The starting design is a nanobody set against an ArsR/SmtB family transcription factor from Micromonosporaceae. Everything here, structures and outcomes alike, is computed, and nothing comes from an assay.

Target: MSRLTSPAEAGPNAAARWDATDDTDAVRIASMCKALGDPVRLRMLTTMATRGQVCVCDLVNASDLSGPTISYHLKVLREAGLVNCQRRGTWVYYWLMPTAVDQLAQCLAAVSARRAR

Starting nanobody: QVQLQESGGGLVQAGGSLRLSCAVSGSLSSILLMDWYRQAPGKQRELVASLRSGGRTRYADSVKGRFTITRDNAKNTVYLQMNSLKPEDTAVYYCHAFNVERGDDVEFVDYWGQGTQVTVSS

The predicted pose of the binder on its target:
């Protein structure tokens, strides 16, 4: 992101500017981080990444979690925009939203690059 | 939309056996998971056995090795075989199903039967 060169030269109020990225991206990134702040949801997301798509039936069969707990976690991931789902006949399938995950990864990579400076 | 009807409860002597049945309206093979719960007087309802659509089972520690959950998809029926029954198994047993509602929206739903009484005399 080539937009970051100007704020670094600001005076004592540079941190108060809040402009390392636009406000919409920060809200979205924070929402995604909150959704992934749970080991179950992180494991669900990585499973979807590895397999492309996952039937809810497989998530239920692979876990000792209750149905309501699984549905809660899936809802949190979906409301954060990290996953999407569709009924296909009998079963519901979930998949990772690559654009959302890439946006999160890019944000963290940018933070890391500034530290290395 | 899914209806569950338990049967097979009753009075049995300690050490005896009993098989509970749960008749399921619709296709049992399309339900995400089926459970048996029980509730003894003055106690909270507890999971007894769970059967996932992929065949994985789970049991409460207090019933492992004595109880078996199975299904017959052709009869749309889930069973709980209870062996070596103890007085502490006395409870109302509830069939429970967890699935997705029909329609384009993804909505998860719990279904409960009315329960069947199991009484184990010493």
């Amino acid at each position: 992101m080539s937009r970051l060169t100007s704020p670094a030269e600001a005076g004592p109020n540079a941190a108060a500017r809040w402009d390392a990225t636009d406000d919409t991206d920060a809200v979205r990134i924070a929402s995604m981080c909150k959704a992934l702040g749970d080991p179950v949801r992180l494991r669900m997301l990585t499973t979807m990444a590895t397999r492309g798509q996952v039937c809810v039936c497989d998530l239920v069969n692979a876990s000792d979690l209750s149905g309501p707990t699984i549905s809660y976690h899936l809802k949190v991931l979906r409301e954060a925009g990290l996953v999407n789902c569709q009924r296909r006949g009998t079963w519901v399938y979930y998949w990772l939203m690559p654009t959302a995950v890439d946006q999160l990864a890019q944000c963290l990579a940018a933070v890391s690059a500034r530290r290395a400076r | 939309q899914v209806q569950l009807q338990e049967s097979g409860g009753g009075l049995v002597q300690a050490g005896g056996s009993l098989r509970l049945s749960c008749a399921v309206s619709g296709s049992l093979s399309s339900i995400l998971l089926m459970d048996w719960y029980r509730q003894a007087p003055g106690k909270q309802r507890e999971l007894v056995a769970s059967l996932r659509s992929g065949g994985r089972t789970r049991y409460a520690d207090s019933v492992k090795g004595r109880f078996t959950i199975t299904r017959d998809n052709a009869k749309n029926t889930v069973y709980l075989q209870m062996n070596s029954l103890k007085p502490e198994d006395t409870a109302v047993y509830y069939c429970h199903a967890f699935n997705v509602e029909r329609g384009d929206d993804v909505e998860f739903v719990d279904y409960w039967g009315q329960g069947t009484q199991v009484t184990v005399s010493s």

Numbering runs sequentially along each chain, without an antibody scheme. In CDR1, Leu32 and Leu33 cover target Val56, Cys57, Val60 and Trp91. CDR2 hydrogen-bonds to a helix end and the following loop, from target Val60 to Leu65. CDR3 stretches from target Gly67, Pro68 and Ser71 to strand residues Cys85, Arg87 and Val92. Each variant carries replacements in the nanobody and is compared with the current lead, initially this design.

The first variant is p.Val106Trp + p.Asp110Thr, in CDR3. Val106 rests on target Cys85 and Val92, while Asp110 grazes Pro68. The pair is predicted to strengthen binding and becomes the current lead. Trp106 additionally reaches target Arg87, and Thr110 settles against Pro68. A broad indole may cover the strands better, and threonine may suit proline better than a charge does, but their contributions cannot be separated.

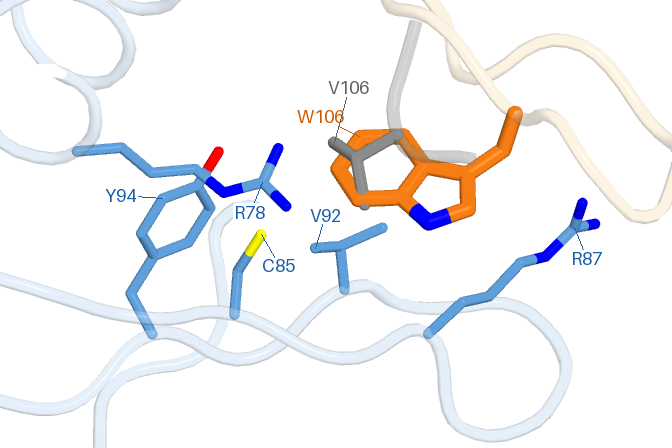
The replacement p.Val106Trp beside target Cys85, Arg87 and Val92, with the old side chain gray, the new one orange and target residues blue. The close-ups each come from a single predicted structure, whose polar contacts are dashed; the description keeps to bonds found in a majority of the models.

In CDR2, p.Gly54Pro + p.Arg56Tyr changes two residues whose backbones hydrogen-bond to target Asn61; Arg56 also forms a salt bridge with Asp64. Predicted binding weakens sharply, and no reliable placement emerges. Proline restricts the backbone and tyrosine removes the charge, so either could be responsible.

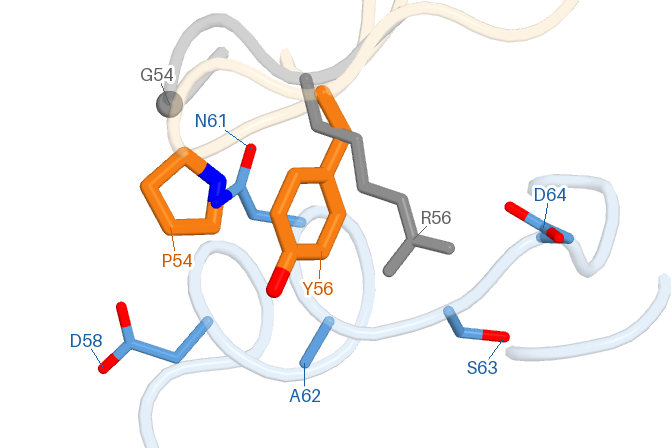
The p.Gly54Pro + p.Arg56Tyr variant overlaid on the lead's pose, near target Asn61 and Asp64.

Next, p.Arg52Lys alters a CDR2 side chain that hydrogen-bonds to the backbone of target Val60, Asp64 and Leu65. This is predicted to be harmful. Lysine trades those bonds for one to target Ser63 and a salt bridge with Asp64, and nanobody Gly55 loses its bond to Asn61. Charge alone seems insufficient: arginine's branched guanidinium can span backbone oxygens more widely than a single amine.

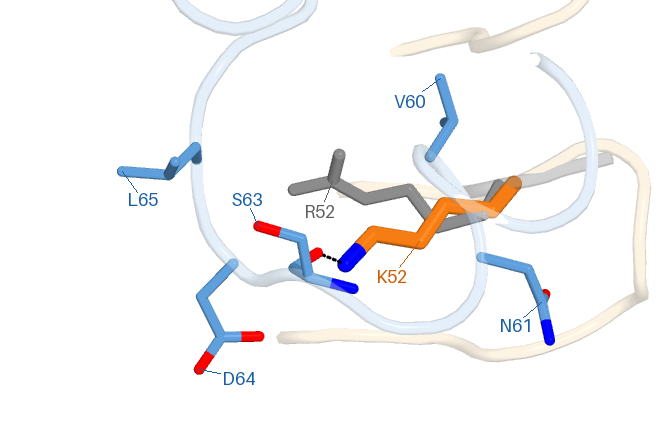
The replacement p.Arg52Lys among target Val60, Ser63, Asp64 and Leu65.

With p.Gly55Gln + p.Phe108Asp, the changes fall on a CDR2 glycine bonded to target Asn61 and a CDR3 ring lying against Val56, Ser71 and Leu74. The combination is predicted to be very harmful, leaving the complex unresolved. Burying a carboxylate on a largely nonpolar patch is probably costly, though glutamine could also strain the turn.

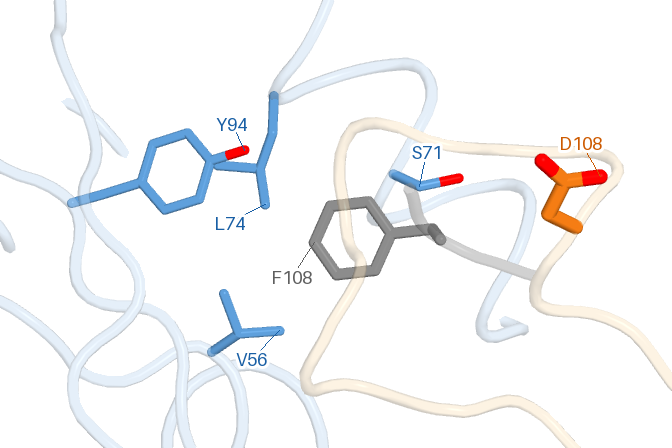
The replacement p.Phe108Asp overlaid on the lead's pose, near target Val56, Ser71 and Leu74.

The variant p.Arg52Tyr + p.Phe108Leu involves the arginine bonded to the target's loop and that same ring beside target Val56. Binding is predicted to weaken greatly, with no dependable arrangement of the chains. Tyrosine cannot reproduce arginine's bonding pattern and leucine offers less surface than phenylalanine; both may matter.

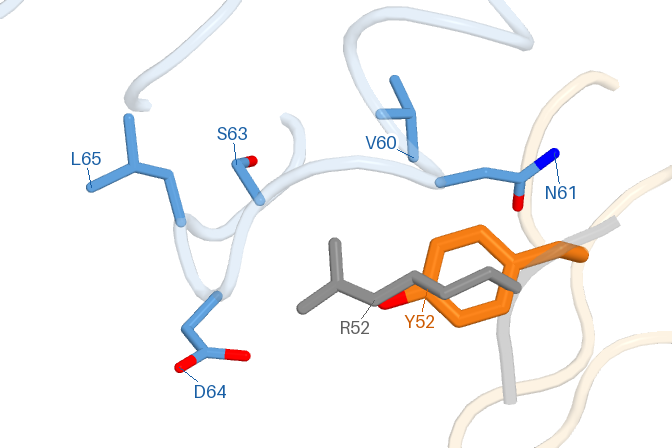
The replacement p.Arg52Tyr near target Val60, Asp64 and Leu65.

In CDR1, p.Leu32Tyr changes a side chain nestled against target Val56, Cys57 and Trp91. It is predicted to be helpful and is carried forward. Tyrosine keeps those neighbours and adds a hydrogen bond to the backbone of target Val92, while nanobody Phe108 exchanges Leu74 for Val92. The site seems to suit a nonpolar ring with a polar tip.

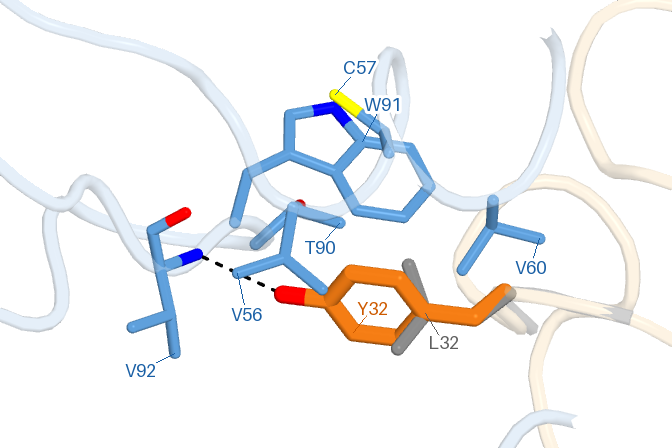
The replacement p.Leu32Tyr among target Val56, Cys57, Trp91 and Val92.

Then comes p.Ser29Pro + p.Leu33Ala + p.Val100Lys. In CDR1, Ser29 brushes target Trp91 and Leu33 leans on Val60; in CDR3, Val100 lightly touches Arg87, Thr90 and Val92. The set is predicted to weaken binding severely, and its position becomes uncertain. A stiffened loop, lost nonpolar cover and a positive charge near target Arg87 are all plausible causes.

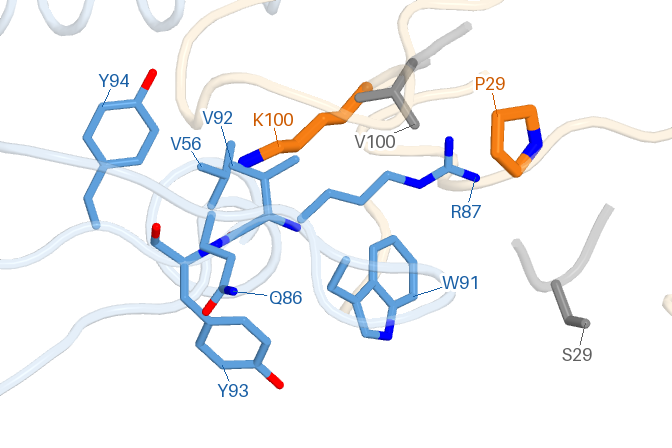
The replacements p.Ser29Pro and p.Val100Lys overlaid on the lead's pose, near target Arg87, Trp91 and Val92.

The replacement p.Arg102Gln concerns a CDR3 residue that only skims target Arg87. It is predicted to be harmless but brings no gain, so the current lead stays. Glutamine makes equally faint contact, suggesting that this position contributes little in this setting.

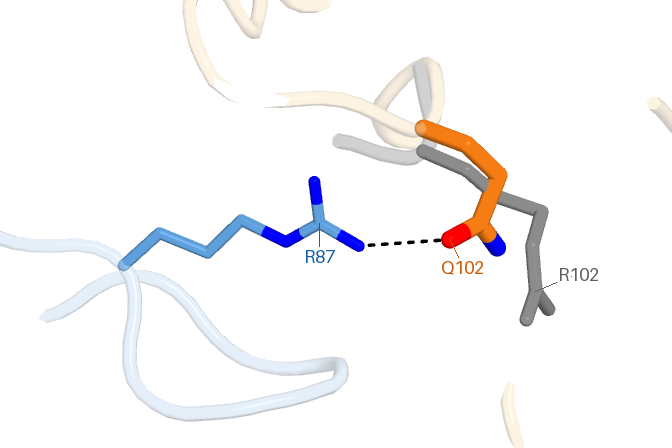
The replacement p.Arg102Gln beside target Arg87.

In p.Leu33Ile + p.Glu101Tyr + p.Arg102Gln, the outgoing leucine touches target Val60, the glutamate's backbone bonds to Arg87, and the arginine sits at Arg87's edge. Together they are predicted to strengthen binding, and all three enter the current lead. Ile33 stays on target Val60 and Tyr101 has no consistent partner, but Gln102 now lies against Arg87 and hydrogen-bonds to it. Nanobody Tyr32, Ser53 and Phe108 gain contact with target Val60, Trp91 and Tyr94, respectively. Since glutamine alone changed little, its new bond probably depends on the accompanying replacements.

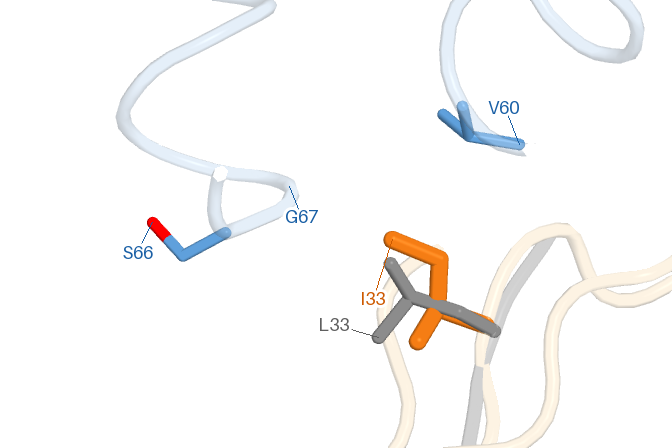
The replacement p.Leu33Ile near target Val60, Ser66 and Gly67.

Another combination is p.Arg52Asn + p.Arg56Asn + p.Asp104Arg. Arg52 bonds along the target backbone, now including Ser63; Arg56 engages Asn61, Ala62 and Asp64; and CDR3's Asp104 has no lasting contact. The prediction is of much weaker binding, without a credible complex. Short, neutral asparagines probably lack the reach and charge for this loop, although no replacement is isolated.

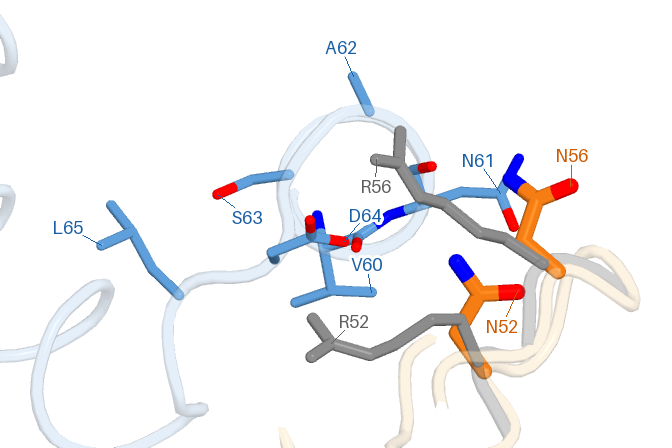
The replacements p.Arg52Asn and p.Arg56Asn overlaid on the lead's pose, along target Val60 to Leu65.

The variant p.Arg52Gln + p.Val100Phe + p.Trp106Met changes the loop-binding arginine, a valine touching target Val92, and the indole covering Cys85, Arg87 and Val92. It is predicted to be very harmful and finds no trustworthy position. Losing the guanidinium may again be costly, but reshaping CDR3's contact with the strands could also contribute.

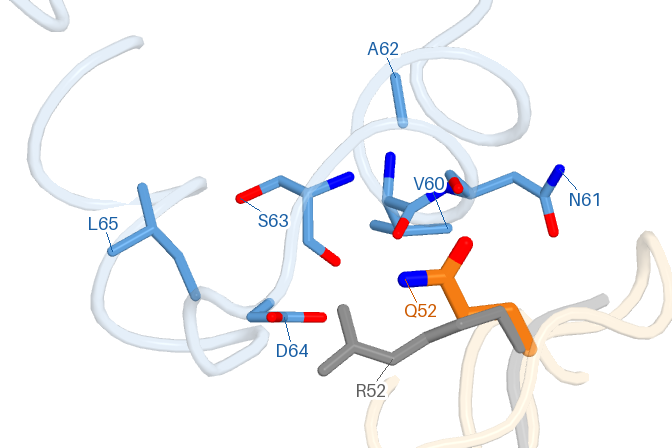
The replacement p.Arg52Gln overlaid on the lead's pose, along target Val60 to Leu65.

On its own, p.Phe108Gly removes the ring that now meets target Val56, Ser71, Val92 and Tyr94. Predicted binding weakens substantially. Glycine retains only a trace of contact with Ser71, and nanobody Arg52 loses its bonds to target Val60 and Ser63. Nanobody Trp106 and Glu107 pick up target Arg78 and Lys75, but these apparently cannot compensate for the vacated space.

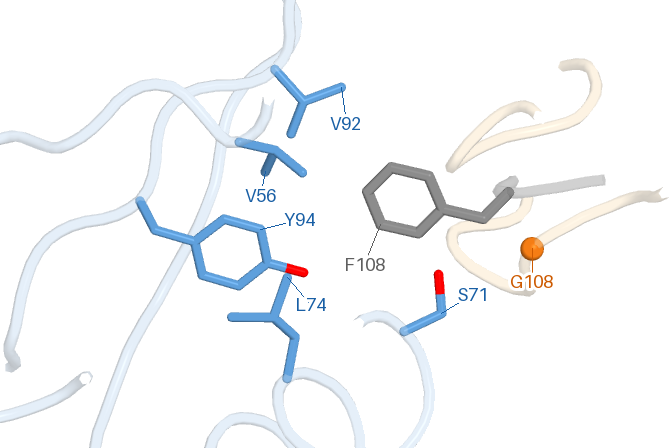
The replacement p.Phe108Gly among target Val56, Ser71, Val92 and Tyr94.

At the same site, p.Phe108Val exchanges that ring, between the target's helices and strands, for a branched side chain. This is predicted to be severely harmful, and the docking is uncertain. Being nonpolar seems insufficient; the site probably needs phenylalanine's size and flat shape.

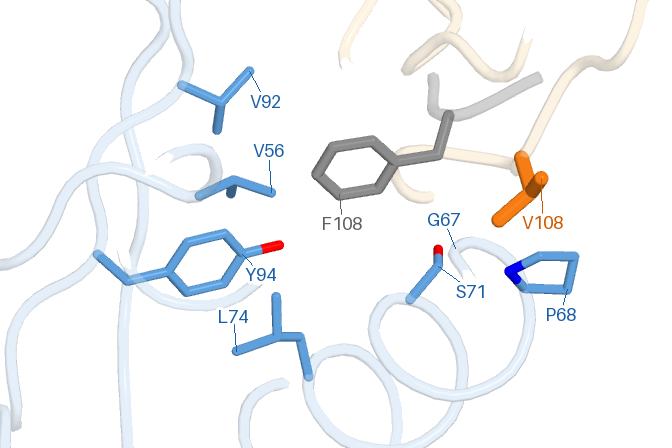
The replacement p.Phe108Val near target Val56, Ser71, Val92 and Tyr94.

The pair p.Tyr32Phe + p.Ser53Tyr alters the tyrosine bonded to target Val92 and a CDR2 serine touching Trp91. A large weakening of binding is predicted. Phe32 keeps the nonpolar contacts but lacks the hydrogen bond, while Tyr53 meets target Cys57 and Trp91. Nanobody Arg52 and Gly55 lose their bonds to target Ser63 and Asn61. The missing hydroxyl, a bulky ring displacing CDR2, or both could explain this.

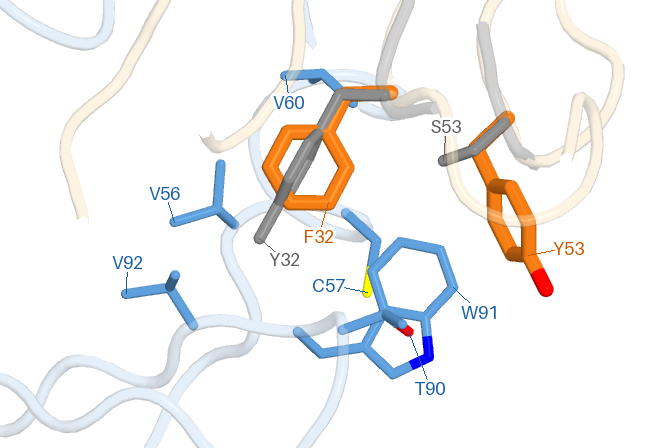
The replacements p.Tyr32Phe and p.Ser53Tyr near target Cys57, Trp91 and Val92.

With p.Ile33Leu, the residue against target Val60 returns to its original identity. The reversal is predicted to weaken binding. Leucine still touches Val60, but nanobody Ser53 loses target Trp91. This supports a contribution from isoleucine to the earlier gain, perhaps because its branching near the backbone helps position the neighbouring loop.

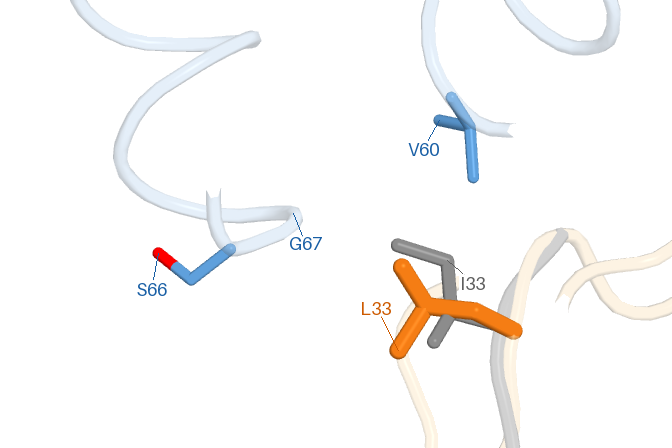
The replacement p.Ile33Leu near target Val60, Ser66 and Gly67.

Back in CDR2, p.Gly54Asp adds a side chain where the backbone bonds to target Asn61. It is predicted to be strongly harmful. Aspartate touches Asn61, but the backbone bonds from nanobody positions 54 and 55 disappear, and Tyr32 loses target Val60. As the proline-containing variant also suggests, this turn may need glycine's conformational freedom.

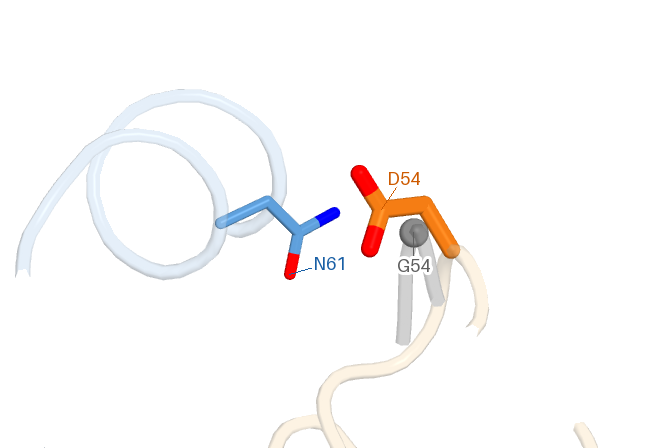
The replacement p.Gly54Asp beside target Asn61.

In CDR1, p.Ser29Lys changes a residue in glancing contact with target Trp91. Its predicted effect is neutral, and it is not kept. Lysine remains just as peripheral, probably facing solvent, and nanobody Arg52's looser contact with target Asp64 has no evident cost.

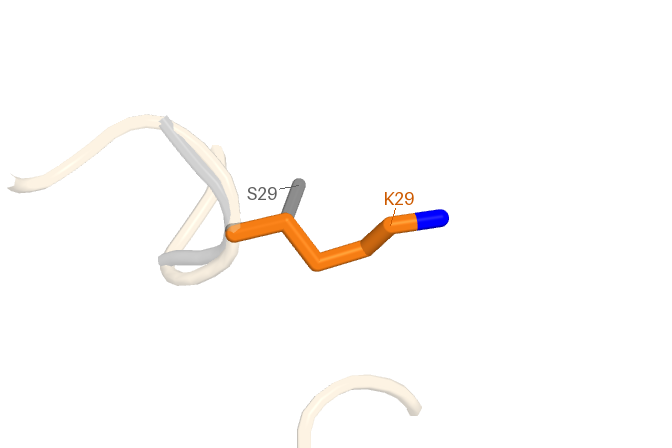
The replacement p.Ser29Lys, with no target residue close enough to be drawn.

The best design overall carries p.Leu32Tyr + p.Leu33Ile + p.Glu101Tyr + p.Arg102Gln + p.Val106Trp + p.Asp110Thr. It is predicted to bind far more strongly than the start, through a confidently modelled interface.

Final nanobody: QVQLQESGGGLVQAGGSLRLSCAVSGSLSSIYIMDWYRQAPGKQRELVASLRSGGRTRYADSVKGRFTITRDNAKNTVYLQMNSLKPEDTAVYYCHAFNVYQGDDWEFVTYWGQGTQVTVSS

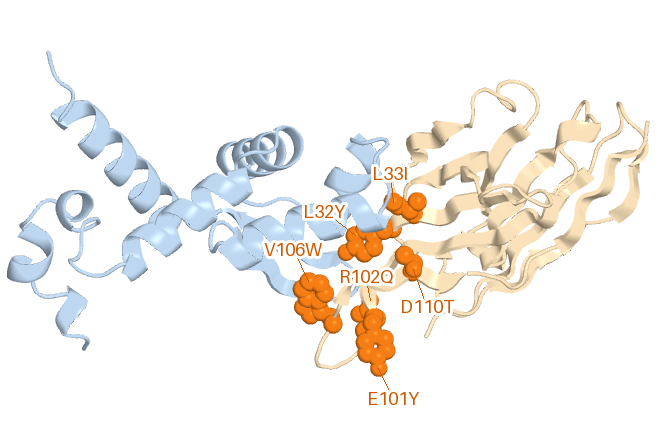
The final complex, with the target pale blue, the nanobody pale orange and side chains that differ from the start as orange spheres.

For this target, the predictions favor aromatic cover of the nonpolar surface around its Val56 and Val92. On the nanobody, that means phenylalanine at 108 and tyrosine at 32, where it can also bond to the target backbone, with isoleucine at 33 against target Val60. The target's Val60 to Leu65 stretch appears to want hydrogen bonds, supplied by nanobody Arg52 and the turn containing Gly54 and Gly55, with Arg56 and Arg58 engaging target Asp64. Nanobody Trp106 and Gln102 at target Arg87, and Thr110 at Pro68, belong to favored combinations, though their individual benefits are unproven. Nanobody position 29 tolerates lysine. The predictions argue against shrinking Phe108, exchanging Arg52 even for another positive residue, or crowding the glycine turn.